User: The target is a bacterial STAS domain-containing protein, and the binder is a nanobody of 116 residues.

Target sequence: MADFDLKVTENDGVILVTTNGYLNNYGGEQVASLCLQKISEGKRKFLLNLANTDMVNSIGVSILIEVIEELQGTSGTIAFCNLAPIVEKTFNIMGISKYAKIYANEEEAMAGLA

Starting nanobody: EVKLVESGGGLVQPGGSLRLSCAASGSISSILLFGWYRQTPGKQRDLVADIARSGYIIYGDSVKGRFTISRDNTKNTVYLQMNSLKPEDTAVYYCYGFVSDRGSYWGQGTQVTVSS

Backbone model:
């Protein structure tokens, strides 16, 4: 049974990915598939809104890092917003802030990506 | 160092079937995403289907229900069974692999032509 899904919209040239559920290997692979599809279509600005993701694991985060590295190779950018405290701690421990900015909310993230 | 080689393309009548294969070789620890994109002249590549290492599958809307993707991890090979083919399926089909610690790789493409 899948405990993860995502919704995609595009606002002002930014691909907004809203996740729901546990960002483990399964969730990470779904995010990777979507982001890599959008990269192949020429999209270069991404925002992941994690308001409805209360848990991540190291495998899911590792997959995100691989996608971020691929995006950086195309001169693109990715940001995150609405992180629960435990998710933000995990992101910091795994070094995601070296690759991507973390914003408090979607409005701040969209302004920073503009 | 990683190579993707497609096979199985060709000319088929509307309503027909084709099976595409793509084998990956080289220094491969794991293929996170394995799949197929297609492109018609003057347009961007569109996702046809991909399949994750875990078995999670995404299909493009226009092929859902008609195409079936599968992978054999022991052979590093992905397959696309294409049934009920339509003229709008005519395109170059590219194998795609997102390889752990190596990034994205593309095949050279194989032509599929659906014409009466």

What site does the nanobody face?

Expert: It faces a helical surface, spanning target Y26 to S40 and I63 to E70. There the acidic E29, E66 and E70 lie among polar residues and hydrophobic ones such as L36 and V67. The nanobody uses its three binding loops, CDR1 to CDR3, and part of its framework. Numbering is sequential along each chain and follows no antibody scheme. All structures and binding effects here are computed, with none measured.

User: What happens with I58->T in the binder's CDR2?

Expert: Computed binding goes down sharply. Binder I58 only grazes target S33, and the threonine candidate has no reliable pose. So faint a contact does not explain the loss, though the smaller, more polar side chain may support the loop less well. The starting design stays.

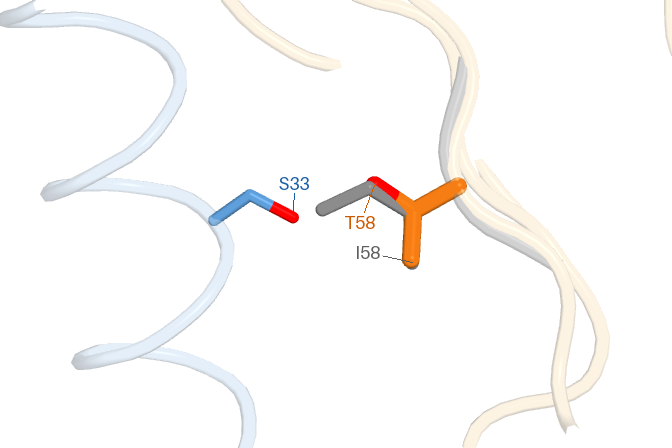
Binder I58->T is overlaid on the earlier pose near target S33, with the old side chain gray, the new one orange and target residues blue. Here and below, any dashes link polar atoms that lie close in one sampled model; a bond that most other predictions lack is treated as absent in the text.

User: And L32->R in CDR1?

Expert: This substitution is expected to reduce affinity, so it is dropped. Binder L32 lightly brushes target E66. Arginine could in principle pair with that acid, but the candidate cannot be placed with confidence, so nothing supports such a salt bridge.

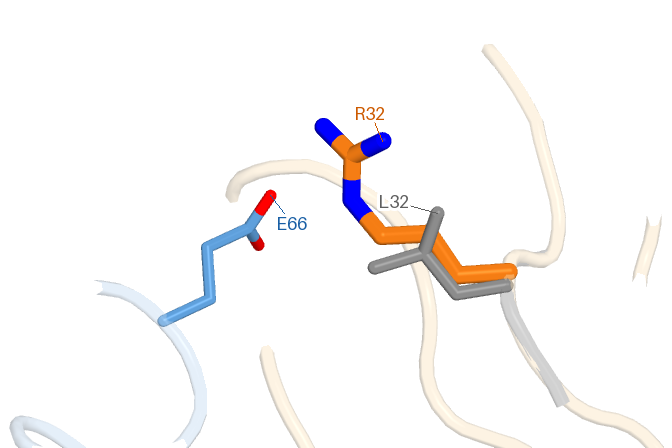
Binder L32->R is overlaid on the earlier pose beside target E66.

User: What does S104->P do in CDR3?

Expert: It sends computed binding far down, and serine stays. Binder S104 hydrogen-bonds to target E70, whereas the proline candidate has no dependable pose. Proline lacks a hydroxyl and restricts the backbone, and either could account for the loss.

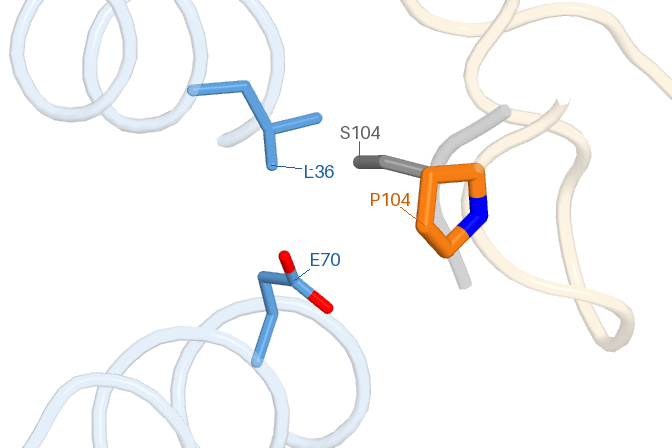
Binder S104->P is shown with target L36 and E70.

User: How does A52->S in CDR2 fare?

Expert: Computed binding goes up by a large margin. Binder A52 rests against target E29, and serine keeps that packing while adding a hydrogen bond to it. Elsewhere, binder L33 gains contact with target L36. The hydroxyl probably helps by giving the acid another partner for very little added bulk. This candidate becomes the best design so far.

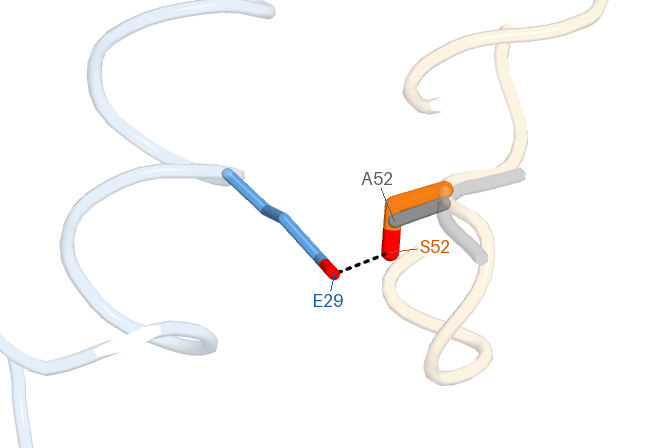
Binder A52->S is shown with target E29.

User: With S52 in place, what does L32->R do?

Expert: It is expected to reduce affinity greatly. Binder L32 now lies against target I63, and arginine leaves the complex without a convincing arrangement. A long, charged side chain is plausibly a poor replacement in that hydrophobic contact. Leucine is retained.

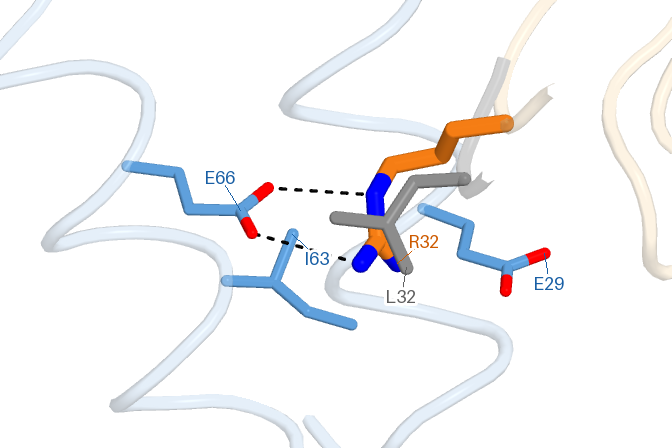
Binder L32->R is shown with target E29, I63 and E66.

User: What about S54->N in CDR2?

Expert: Computed binding drops steeply from the best design so far. Binder S54 touches target Y26 and hydrogen-bonds to target E29 through both backbone and side chain. Asparagine gives no trustworthy pose. It can form hydrogen bonds too, but its larger amide may not fit the same geometry, and it is not kept.

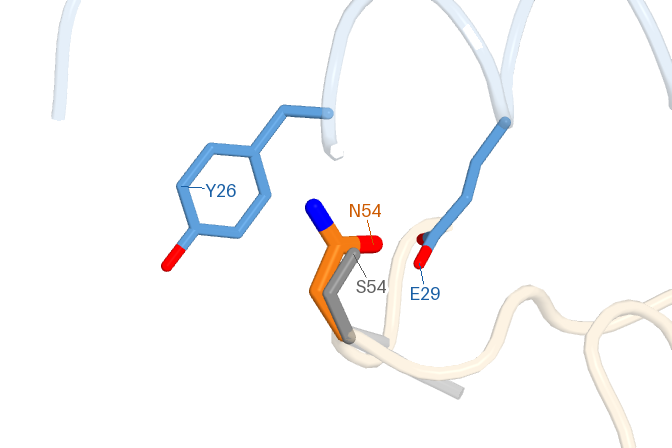
Binder S54->N is overlaid on the earlier pose near target Y26 and E29.

User: And S54->G at the same position?

Expert: Computed binding goes down, so serine stays. Glycine preserves the backbone hydrogen bond to target E29 but loses the side-chain bond and the contact with target Y26. Together with the asparagine result, this suggests that the position suits a small side chain bearing a hydroxyl.

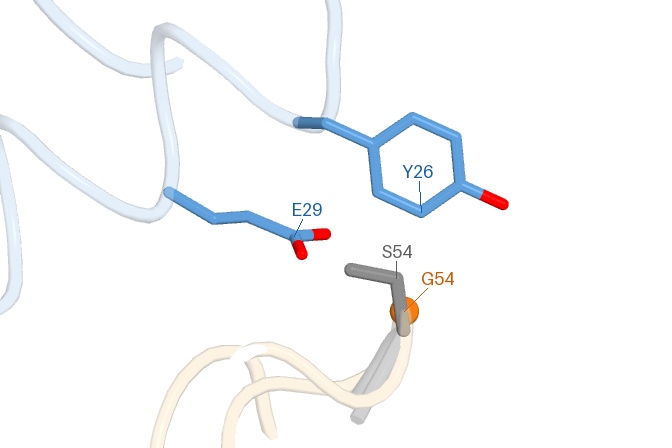
Binder S54->G is shown with target Y26 and E29.

User: What comes of L33->F in CDR1?

Expert: A large reduction in affinity is expected, and the substitution is set aside. Binder L33 nestles against target A32, S33 and L36, while the phenylalanine candidate cannot be positioned reliably. The ring is still hydrophobic, but may be too broad and rigid for this spot on the helix.

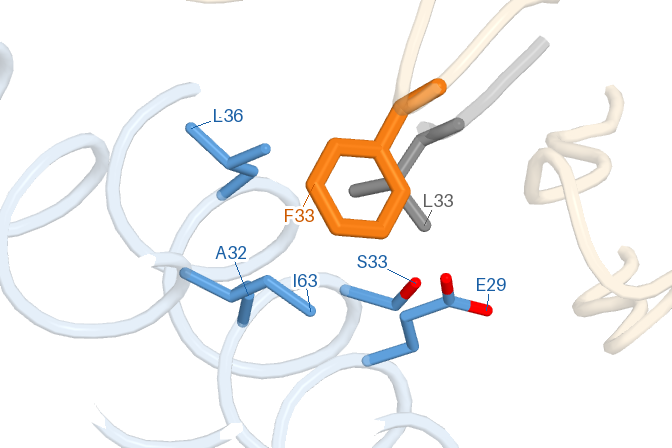
Binder L33->F is shown with target E29, A32, S33, L36 and I63.

User: How about Y56->Q in CDR2?

Expert: Computed binding falls a long way. Binder Y56 leans on target Q30, and no credible pose emerges with glutamine. A flexible polar side chain probably cannot replace the flat packing surface of the ring. Tyrosine remains.

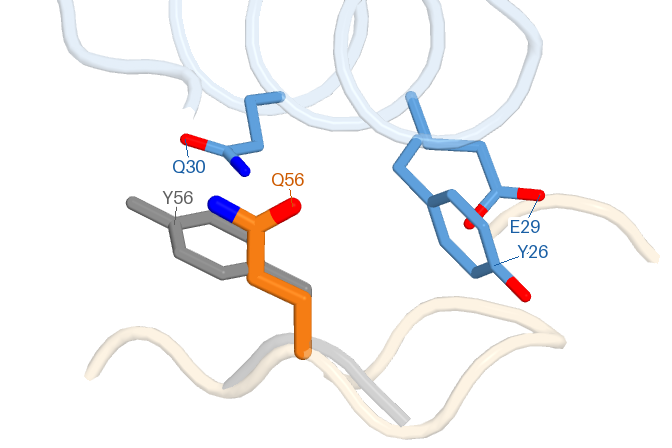
Binder Y56->Q is overlaid on the earlier pose near target Y26, E29 and Q30.

User: What does L32->V do in CDR1?

Expert: Computed binding is essentially unchanged. Binder L32 contacts target I63, whereas the shorter valine only skims target E29, and binder L33 loses its contact with target L36. Those contacts therefore seem dispensable here, at least while position 32 stays compact and nonpolar. The best design so far keeps leucine.

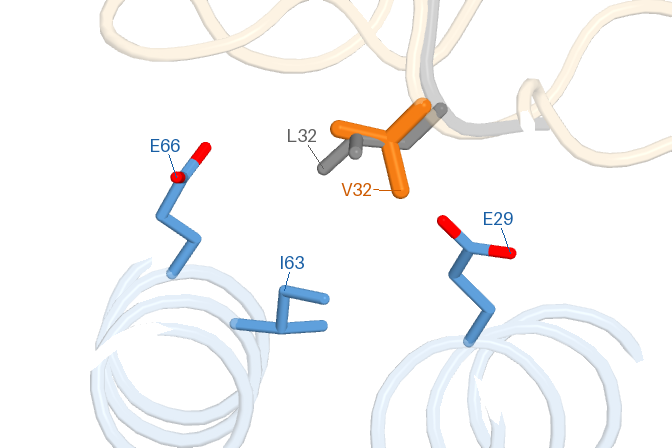
Binder L32->V is shown with target E29, I63 and E66.

User: And S104->T in CDR3?

Expert: This substitution is expected to enhance affinity. Binder S104 at this stage hydrogen-bonds to target E70 through backbone and side chain, and threonine retains only the side-chain bond. In the framework, binder Y37 gains a hydrogen bond to target S40, while binder Q44 stops packing against target E41. These mixed changes do not clearly explain the gain, though threonine's branched side chain may steady the loop. The candidate, carrying S52 and T104, is now the best design so far.

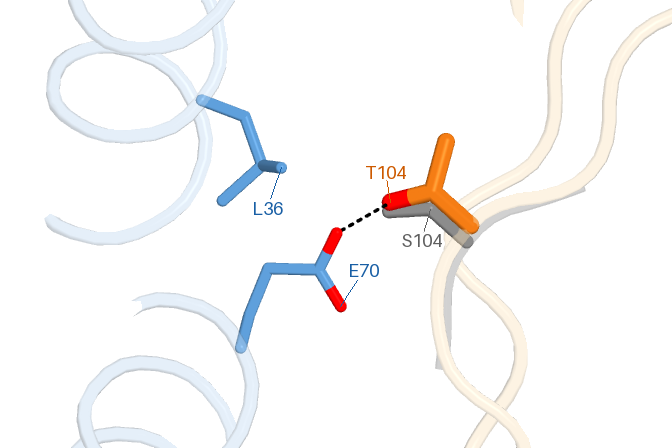
Binder S104->T is shown with target L36 and E70.

User: From there, what does Y56->F do in CDR2?

Expert: Computed binding goes down, and tyrosine is kept. Both rings sit against target Q30 and S33, and binder I58 even gains contact with target L34, so the contacts leave the decline unexplained. Tyrosine's hydroxyl may suit these polar surroundings, although no hydrogen bond from it to the target is predicted.

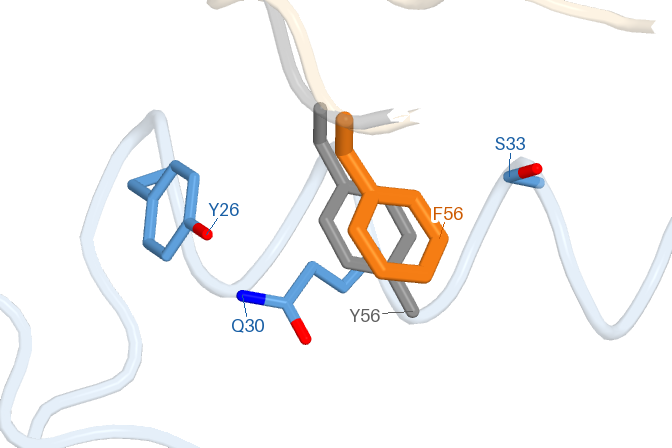
Binder Y56->F is shown with target Y26, Q30 and S33.

User: How does L32->R fare alongside S52 and T104?

Expert: It is expected to reduce affinity severely and is discarded. Binder L32 here packs against both target I63 and E66, and with arginine the placement is again uncertain. Since valine is tolerated in an earlier candidate, arginine's length or charge is a likelier cause than the loss of leucine itself.

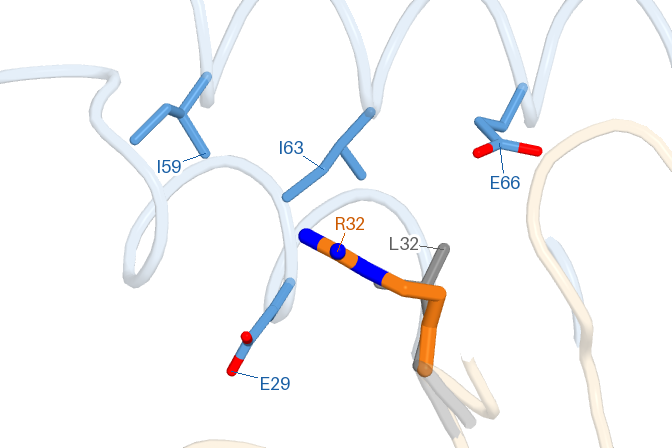
Binder L32->R is overlaid on the earlier pose near target E29, I59, I63 and E66.

User: What about T104->P in CDR3?

Expert: Computed binding goes far down, so threonine stays. Binder T104 hydrogen-bonds to target E70, and the proline candidate yields no reliable complex. Serine and threonine both offer a hydroxyl and a backbone NH as donors. Proline has neither, which probably makes it a poor partner for this acid.

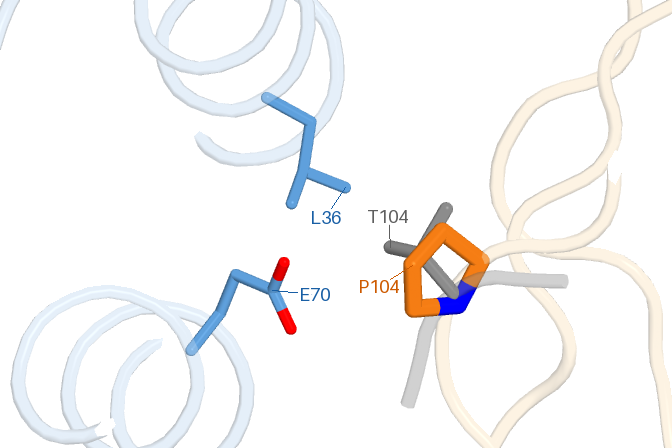
Binder T104->P is shown with target L36 and E70.

User: What happens with L33->W in CDR1?

Expert: Computed binding drops heavily, and leucine remains. Binder L33 fits against target A32, S33 and L36, but no dependable pose is found with tryptophan. As with phenylalanine, the likely reason is too little room for an aromatic ring.

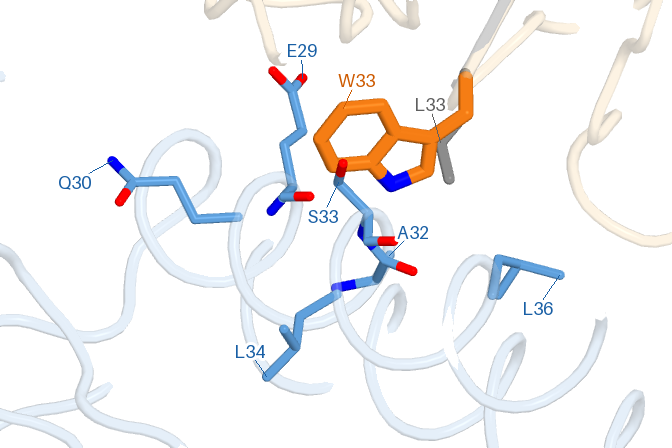
Binder L33->W is overlaid on the earlier pose near target E29, Q30, A32, S33, L34 and L36.

User: And R53->G in CDR2?

Expert: The substitution is expected to reduce affinity. Binder R53 forms a salt bridge with target E29, which glycine hardly reaches. Nearby, binder S54 loses contact with target Y26, and binder Y56 trades target S33 for Y26. Binder S100 gains a hydrogen bond to target E66, but this apparently does not make up for the lost charge pair or a looser loop. Arginine is retained.

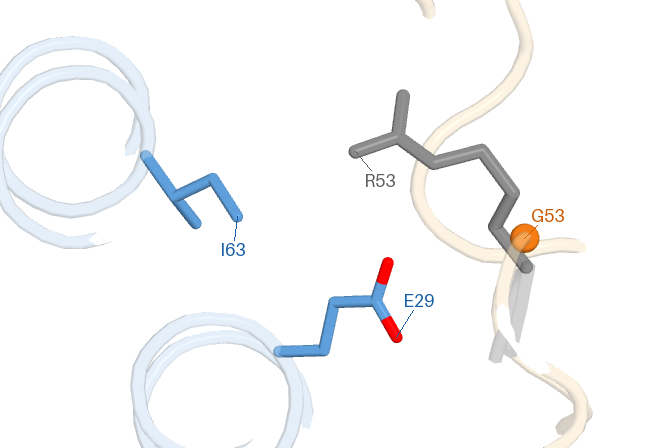
Binder R53->G is shown with target E29 and I63.

User: Which design is best overall?

Expert: It is the nanobody with A52->S + S104->T. Its computed binding is far above that of the starting design, and its predicted interface is moderately confident.

Final sequence: EVKLVESGGGLVQPGGSLRLSCAASGSISSILLFGWYRQTPGKQRDLVADISRSGYIIYGDSVKGRFTISRDNTKNTVYLQMNSLKPEDTAVYYCYGFVSDRGTYWGQGTQVTVSS

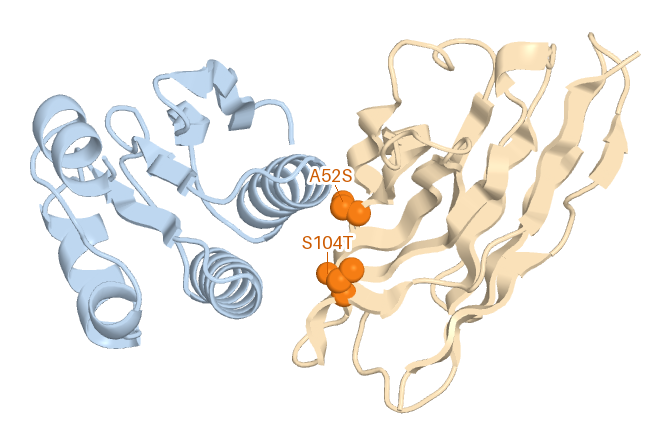
The whole final complex is shown with the target pale blue, the binder pale orange and the side chains from A52->S + S104->T as orange spheres.

User: What does this target want from a binder?

Expert: The predictions favor surrounding target E29 with partners from CDR2: small hydroxyl side chains at binder positions 52 and 54, and arginine at 53. They also favor a hydroxyl at binder position 104 facing target E70, with threonine ahead of serine.

For packing, they prefer leucine at binder position 33 against target A32, S33 and L36, tyrosine at 56 against target Q30 and S33, and isoleucine over threonine at 58. Binder position 32 accepts leucine or valine. Binder F98 covers target L36, E66, V67 and E70, and binder Y37, L47, D50 and D101 also make contacts, but no candidate tests these positions.

The predictions argue against aromatic rings at binder position 33, proline at 104, glycine at 53 or 54, asparagine at 54, and glutamine or phenylalanine at 56. They also consistently disfavor arginine at 32, despite the target's acids nearby.